A glutamate on one of the helices of L-rhamnose mutarotase sat where the two chains of a designed antibody Fv met their target, with a hydrogen bond to each. Nearby lay a hydrophobic pocket lined with methionines and aromatic rings. All structures and binding effects here were computed rather than measured, and they may be mistaken.

Target sequence: MQRVCFLLKVRRDRIAEYRERHAAVWPEMCEALSATGWHNYSLFLRDDGLLVGYLETEDFAAARSGMEATEVNARWQAEMGPLFESLDGDRPDEAMKPLTEVFHLA

Starting Fv: VH: EVQLVQSGAEVKKPGASVKVSCKASGYTSGRDSFHWVRQAPGQGLEWIGGIYPKYGRIVYRRKFQGRVTMTADTSTSTVYMELSSLRSEDTAVYYCARWLLKTHKLVWGQGTLVTVSS VL: DVQVTQSPSSLSASVGDRVTITCRSSQSIFLLFSDNTFSWYLHKPGKAPQLLIYETSNRASGVPDRFSGSGSGTDFTLTISSLQPEDFATYYCMQKSSLRLTFGQGTKVEIK

Folding the sequences together gives this model.
Amino acid sequence: MQRVCFLLKVRRDRIAEYRERHAAVWPEMCEALSATGWHNYSLFLRDDGLLVGYLETEDFAAARSGMEATEVNARWQAEMGPLFESLDGDRPDEAMKPLTEVFHLA
Amino acid sequence: EVQLVQSGAEVKKPGASVKVSCKASGYTSGRDSFHWVRQAPGQGLEWIGGIYPKYGRIVYRRKFQGRVTMTADTSTSTVYMELSSLRSEDTAVYYCARWLLKTHKLVWGQGTLVTVSS
Amino acid sequence: DVQVTQSPSSLSASVGDRVTITCRSSQSIFLLFSDNTFSWYLHKPGKAPQLLIYETSNRASGVPDRFSGSGSGTDFTLTISSLQPEDFATYYCMQKSSLRLTFGQGTKVEIK
């Protein structure tokens, strides 16, 4: 099991919609996440739109590719993609980039 | 080392179909995607479609939808592309390419010349 | 739909010249579970395309250090700092977004 933590940015003017949509995440989406290896998955939202994701998985690259391959994610991406913006502005290529783990207490 | 070996050149008449194979050697993950890209004489590289063999997910470029079928045989580490209703403008070199998930690199096969002529 | 515009379509240069090729992506779609990636390929007649640069700026194994890549936002650049005779080829950029690949139109580099 590897621990993965990443950052995303929700557009400041879309935060209320983001919260509303995550109050009842589609059951099919939850099933896909579980089936593709996303465990203990939590999303934490700061008031300015910074979103912290944490999960545990056996292989994060495989977990992401599994989600990419599902039909439910194509529908989810279409609805949720517009709510996000690039965290760094000029850095185009990285969604869920893992942060470096610097401490762990078992 | 990852290598892709494609089937040999084909000569076909208009209206026929062609099926090109691409065998992956050095395979270490079941989660890479495979792509087919062609180059007609005097033209640039043109993506035809891609497949995730592990997940069965397939996406075709709209231009080819209805004429192309991609399949995979994971037991032999081989992917296939079949193009039907061939026309003279389908004359091209057809490449398979493997997207290495962990390194974000595209590895190419040697290419297969398909010639469509009367 | 992502479109990638590559320029110039062709150029002539002398051995030793600095050559710059650019690509511009029309719009990067934000992907939640996938990365957008950008790479450069060299293609010579009768040979398979050869990877030069992956992930915007990383040289592939065996690629001479005269080749470099950079990018910011939607604009991406391949630079050949001192053109050599073996660099006569057609160059392509490519953007991968999810399962879809988009190639630039190509730049044919001809050595005078």
């Amino acid at each position: 099991m590897q621990r993965v933590c990443f950052l995303l940015k929700v557009r400041r003017d879309r935060i209320a919609e983001y919260r509303e949509r995550h109050a009842a995440v589609w059951p099919e989406m939850c099933e896909a996440l579980s089936a593709t290896g996303w465990h203990n998955y939590s999303l934490f939202l700061r008031d300015d739109g910074l979103l912290v994701g944490y999960l545990e998985t056996e292989d994060f690259a495989a977990a992401r590719s599994g989600m990419e391959a599902t039909e439910v994610n194509a529908r989810w991406q279409a609805e949720m993609g517009p709510l996000f913006e690039s965290l760094d502005g000029d850095r185009p290529d990285e969604a869920m980039k893992p942060l470096t783990e610097v401490f762990h207490l078992a | 080392e990852v290598q892709l070996v494609q089937s040999g050149a084909e000569v076909k008449k208009p209206g026929a179909s062609v099926k090109v194979s691409c065998k992956a050697s050095g395979y270490t993950s079941g989660r890479d995607s495979f792509h087919w890209v062609r180059q007609a004489p005097g033209q640039g590289l043109e993506w035809i479609g891609g497949i995730y063999p592990k997940y069965g997910r397939i996406v075709y470029r709209r231009k080819f939808q209805g004429r192309v079928t991609m399949t995979a045989d994971t037991s032999t580490s081989t992917v296939y592309m079949e193009l039907s209703s061939l026309r003279s403008e389908d004359t091209a070199v057809y490449y398979c390419a493997r997207w290495l998930l962990k390194t974000h690199k595209l590895v190419w096969g040697q290419g297969t010349l398909v010639t469509v002529s009367s | 739909d992502v479109q990638v515009t590559q320029s110039p379509s062709s150029l002539s240069a002398s051995v030793g010249d600095r050559v710059t090729i650019t690509c511009r992506s029309s719009q990067s779609i934000f992907l939640l579970f996938s990365d957008n990636t950008f790479s450069w390929y060299l293609h010579k007649p009768g040979k398979a395309p050869q990877l030069l640069i992956y992930e915007t700026s990383n040289r592939a194994s065996g690629v001479p250090d005269r080749f470099s890549g950079s990018g910011s936002g939607t604009d991406f650049t391949l630079t050949i700092s001192s053109l050599q005779p073996e660099d006569f080829a057609t160059y392509y950029c490519m953007q991968k977004s999810s399962l879809r690949l988009t190639f630039g139109q190509g730049t044919k580099v001809e050595i005078k």

Binder residues carry H: or L: for the heavy or light chain, and target residues have no prefix. Numbering runs sequentially along each chain and follows no antibody scheme.

That glutamate, E68, was held by H:Y52 and L:S34. The heavy chain covered the stretch from A61 to E71, while CDR-L1 placed L:F33 among M29, L33, W38, M67 and M96. Each trial was made from the best design so far, called the reference, and compared with it.

## Trial 1: H:R57I

Predicted affinity fell with H:R57I. This CDR-H2 arginine had rested on A69 and formed a salt bridge with E71. The variant could not be placed reliably, but isoleucine lacks both the charge and the reach for that pairing, a plausible reason for the loss.

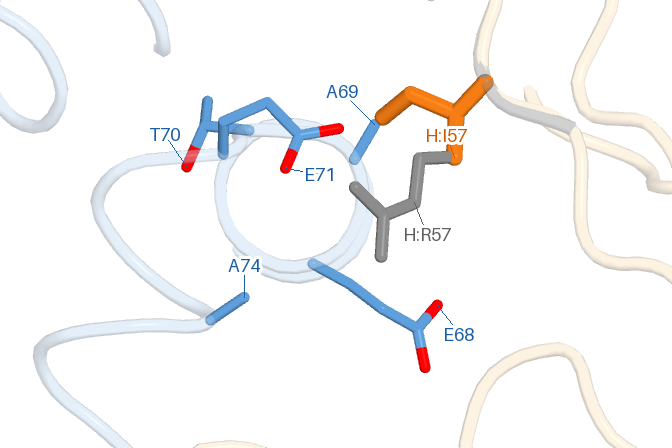
H:R57I laid onto the reference pose near A69 and E71, with the old side chain gray, the new one orange and target residues blue. Each close-up shows one of several predicted models, with close polar atoms joined by dashes; some don't hold up in repeat predictions, and the text doesn't count them.

## Trial 2: H:R57Y and L:S98Y

The variant combining H:R57Y and L:S98Y was expected to be a weaker binder, and its pose was uncertain. Tyrosine could not replace the arginine's charge beside E71. In CDR-L3, L:S98 had only grazed E68, and a ring there may have been too bulky. Either substitution could have been responsible.

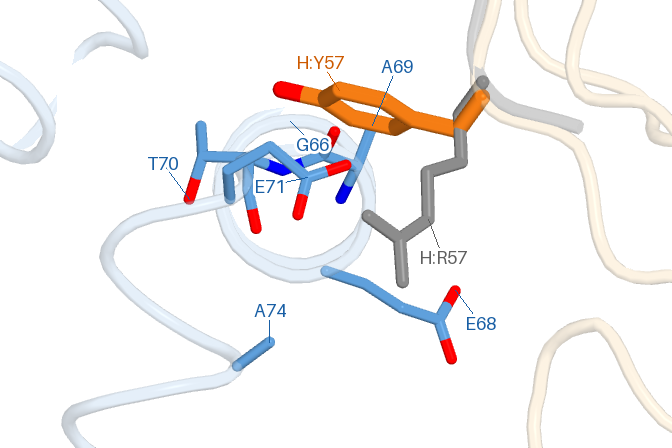
H:R57Y overlaid on the reference pose, beside E68, A69 and E71.

## Trial 3: H:Y55F and L:T37S

Together, H:Y55F and L:T37S lowered predicted affinity. H:Y55 in CDR-H2 had covered S65, G66 and A69 and hydrogen-bonded to S65, whereas L:T37 in CDR-L1 had scarcely reached D93. Losing the tyrosine hydroxyl is a tempting explanation, but the substitutions were not tested apart and no dependable structure emerged.

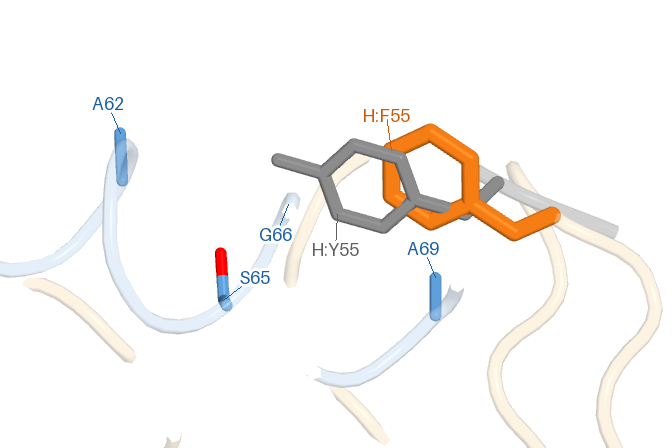
H:Y55F with target residues A62, S65, G66 and A69.

## Trial 4: L:L32T

L:L32T was predicted to weaken binding, so the starting design remained the reference. The CDR-L1 leucine had leaned against F84 while its backbone bonded to Q77. Threonine's placement was unresolved, but a shorter, more polar side chain probably suits that aromatic surface less well.

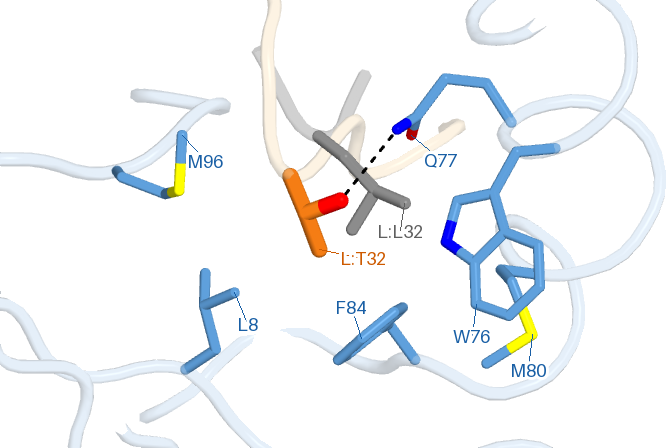
L:L32T among W76, Q77, M80, F84 and M96.

## Trial 5: H:R31H

Predicted affinity rose with H:R31H, and this variant became the reference. In CDR-H1, histidine lay against A62 just as arginine had, and elsewhere L:T56 gained contact with R91. A compact residue may be enough beside a small alanine, though the unchanged local contact does not explain the gain.

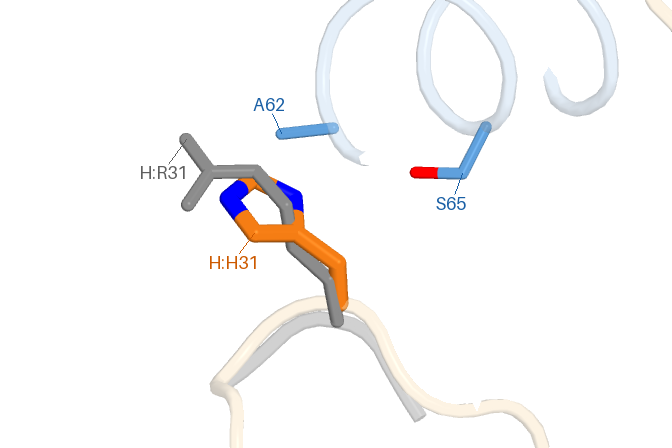
H:R31H beside A62 and S65.

## Trial 6: H:Y55V and L:S34K

With H:Y55V and L:S34K, predicted affinity fell sharply. In the reference, the tyrosine spanned S65, G66 and A69, while L:S34 in CDR-L1 touched E68 and bonded to R64 through its backbone. Valine would cover less of the helix, and lysine may not fit despite a charge that complements E68. With no trustworthy pose, both remain conjectures.

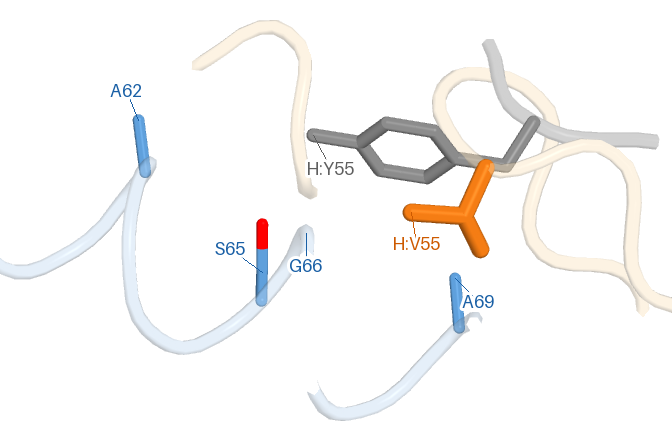
H:Y55V superimposed on the reference pose, with S65, G66 and A69.

## Trial 7: L:D35V and L:L99Q

The design carrying L:D35V and L:L99Q was expected to be a stronger binder, and both substitutions were kept. L:D35 in CDR-L1, originally paired with R64, by now only brushed R64 and E68. L:L99 in CDR-L3 hardly met E68. Afterward, the valine's backbone hydrogen-bonded to E68, and the glutamine lay against E68 and bonded to its backbone.

Hydrogen bonds also appeared from H:H31 to S65, L:S34 to N73 and L:T37 to D93, while H:Y52 lost contact with S65 and L:F30 lost its bond to Q77. Removing a negative charge near E68 and adding a polar partner both make chemical sense, but neither can take the credit alone.

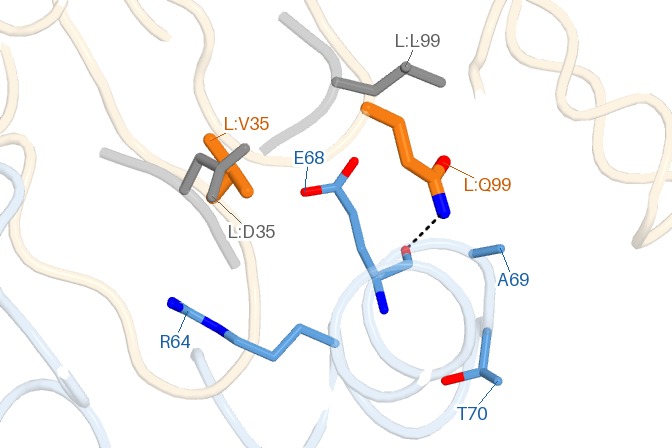
L:L99Q and L:D35V around R64, E68, A69 and T70.

## Trial 8: H:L101A

H:L101A raised predicted affinity and was carried forward. The CDR-H3 leucine had pressed against A61 and S65, which alanine only just reached. Elsewhere, backbone hydrogen bonds formed from L:F30 to Q77 and L:E55 to R91, while the bond from L:T37 to D93 disappeared. Trimming the side chain may have let the light chain settle more favorably.

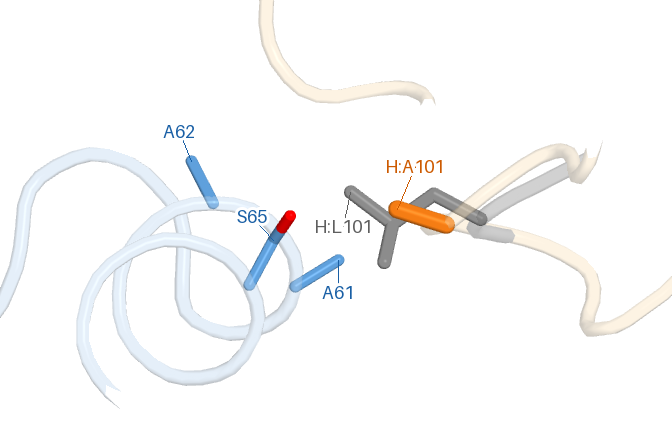
H:L101A facing A61, A62 and S65.

## Trial 9: L:L31K and L:S34N

Pairing L:L31K with L:S34N gave what was expected to be a much weaker binder. L:L31 had rested on Q77, and L:S34 had fitted among R64, E68 and N73, with a hydrogen bond to N73. The new contacts could not be established. Added charge at one position or added bulk at the other may have unsettled CDR-L1.

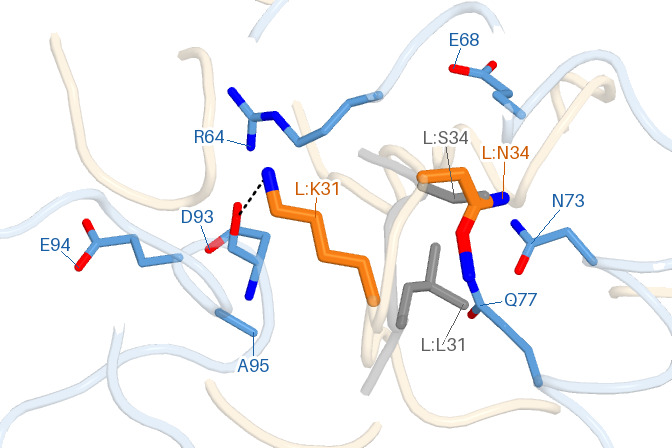
L:S34N and L:L31K near R64, E68, N73 and Q77.

## Trial 10: H:Y52T

Predicted affinity dropped steeply with H:Y52T. This CDR-H2 tyrosine had hydrogen-bonded to E68 and packed against E68 and A69. Threonine also has a hydroxyl, but is probably too short to reach the same spot, although the variant's pose remained unclear.

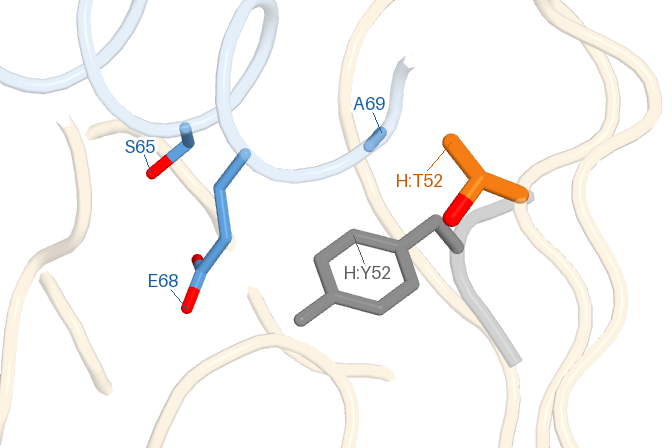
H:Y52T with S65, E68 and A69.

## Trial 11: H:Y52R

H:Y52R caused a large fall in predicted affinity. Arginine might in principle have replaced the tyrosine's hydrogen bond to E68 with a salt bridge, but no convincing arrangement was found. Taken with threonine, this suggests that the position needs the ring's shape along with its polar tip.

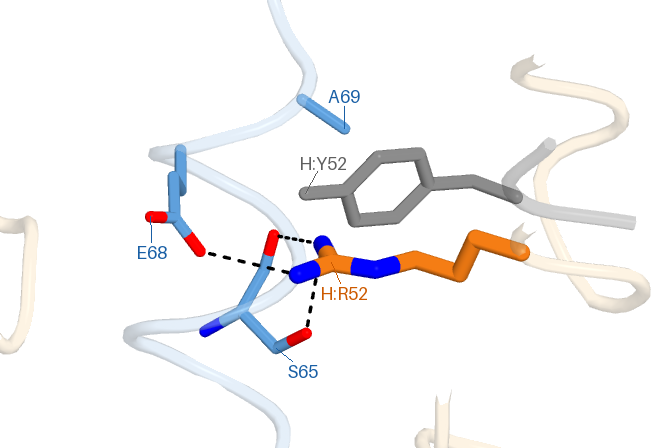
H:Y52R next to S65, E68 and A69.

## Trial 12: L:L32E

The L:L32E variant was expected to be a far weaker binder. Leucine had nestled against F84 and M96. Glutamate kept the F84 contact and the backbone bond to Q77, and added hydrogen bonds to Y18, H22 and W76. However, the pose shifted, and L:F30 left L8, Q77 and F84 for E85 and S86. The new bonds probably could not repay the cost of burying a charge and displacing that ring. Like threonine, glutamate pointed to a hydrophobic preference here.

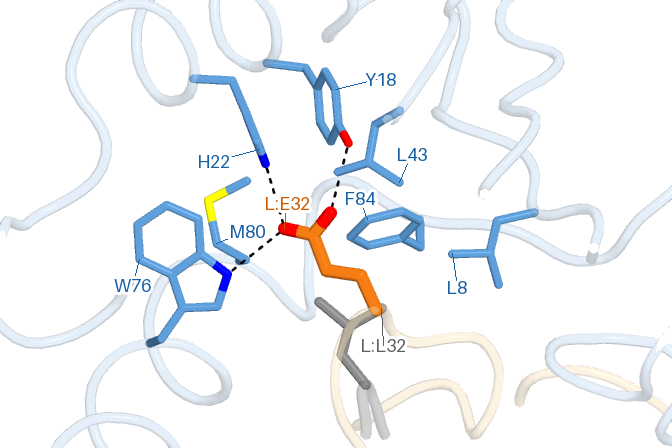
L:L32E among Y18, H22, W76 and F84.

## Trial 13: L:S34D

Modelled affinity fell with L:S34D. Aspartate preserved the backbone bond to R64 but exchanged serine's hydrogen bond to N73 for one to Q77, and it put a negative charge close to E68. L:F30 and L:L31 also lost contacts with Q77. Repulsion likely contributed, and size may matter too, since every variant with a larger residue here fared worse.

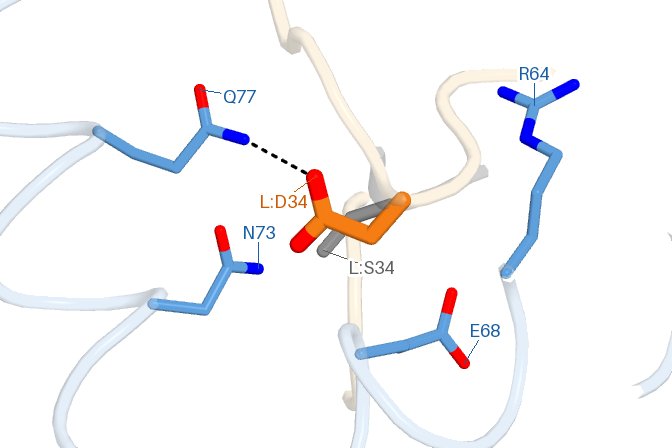
L:S34D surrounded by R64, E68, N73 and Q77.

## Trial 14: L:N36F and L:S98R

Combining L:N36F and L:S98R cut predicted affinity severely and left the binding geometry in doubt. L:N36 in CDR-L1 had sat against P92, with a backbone-to-backbone hydrogen bond to D93, while L:S98 lay at the fringe of E68. Either larger residue could have crowded the interface. Both trials that enlarged L:S98 lost ground, but neither isolated it.

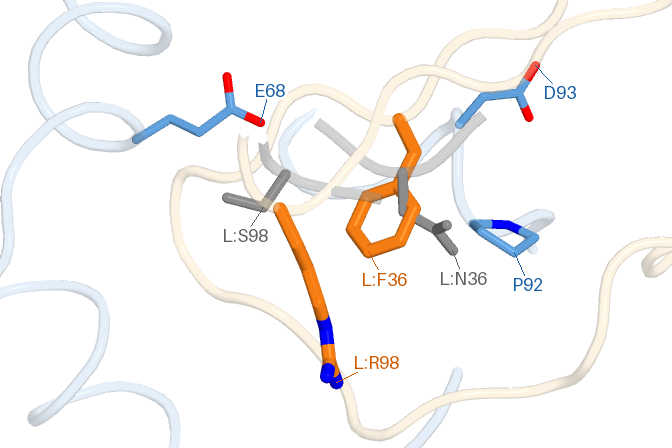
L:N36F and L:S98R with E68, P92 and D93.

## Trial 15: L:S57E

L:S57E left predicted affinity about the same and was not kept. In CDR-L2, serine's hydrogen bond to R91 became a salt bridge, but L:E55 lost its backbone bond to R91 and H:Y55 lost contact with S65. Those losses, or the cost of stripping water from the charges, may have offset the new pairing.

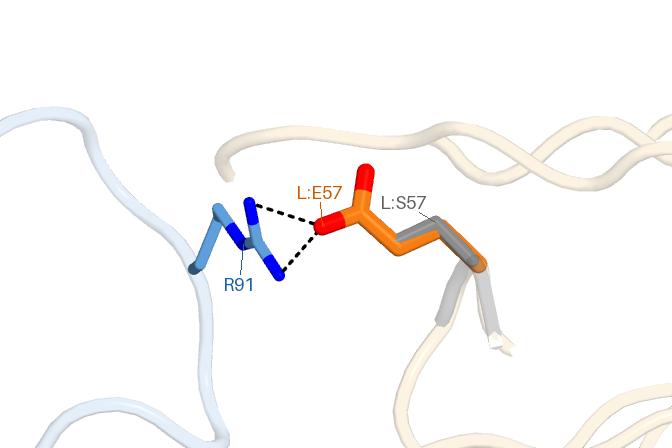
L:S57E opposite R91.

## Trial 16: H:H31A

With H:H31A, the design was expected to be a stronger binder and became the reference. Alanine retained histidine's contact with A62 and its backbone bond to S65. Elsewhere, L:L32 gained a backbone bond to N73, and L:E55 lost both its bond to R91 and an unfavorable approach to D93. The progression from arginine to histidine to alanine suggests that bulk was unnecessary here.

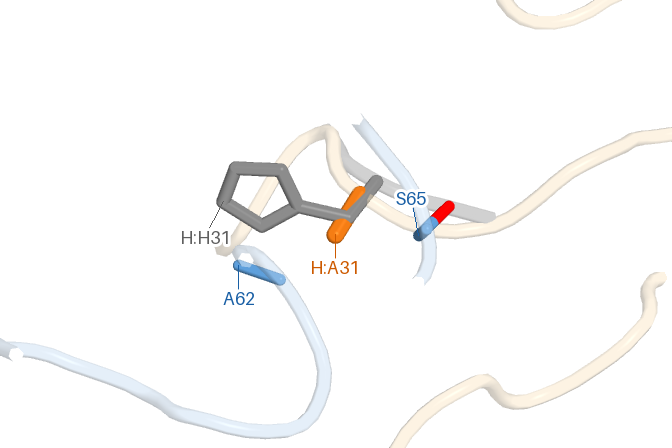
H:H31A alongside A62 and S65.

## What this target wants

The best design came from trial 16 and differed from the start by H:R31A, H:L101A, L:D35V and L:L99Q. It was expected to be a far stronger binder than the starting Fv, and its interface was modelled with confidence.

Final Fv: VH: EVQLVQSGAEVKKPGASVKVSCKASGYTSGADSFHWVRQAPGQGLEWIGGIYPKYGRIVYRRKFQGRVTMTADTSTSTVYMELSSLRSEDTAVYYCARWLAKTHKLVWGQGTLVTVSS VL: DVQVTQSPSSLSASVGDRVTITCRSSQSIFLLFSVNTFSWYLHKPGKAPQLLIYETSNRASGVPDRFSGSGSGTDFTLTISSLQPEDFATYYCMQKSSQRLTFGQGTKVEIK

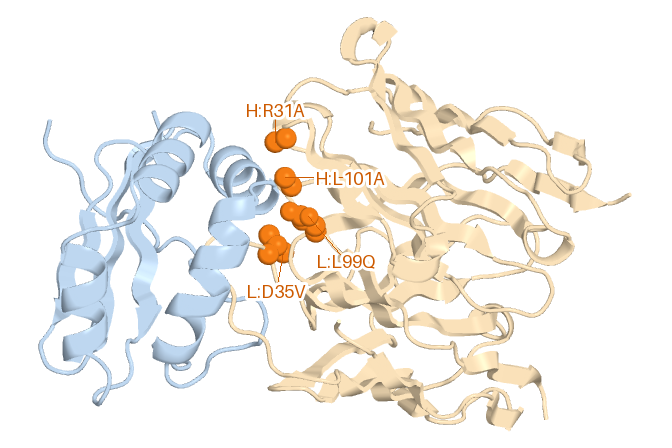
The final complex, with the target pale blue, the binder pale orange and side chains that differ from the start as orange spheres.

The predictions favor a hydrophobic CDR-L1 anchor, with L:F30 and L:L32 against F84 and L:F33 in the pocket around W38 and M67, secured by backbone bonds to R64, N73 and Q77. Around E68, they favor tyrosine at H:52, a small serine at L:34 and, as a pair, L:V35 and L:Q99. Along the same helix, the better designs kept H:Y55 and H:R57 over A69, although the arginine's salt bridge was absent from the final model. Near A61, A62 and S65, alanine was preferred at H:31 and H:101.

The predictions argue against polar or charged residues at L:32, a negative charge beside E68, and removing the ring at H:52. An added hydrogen bond or salt bridge was no guarantee of higher predicted affinity when existing contacts were lost along the way.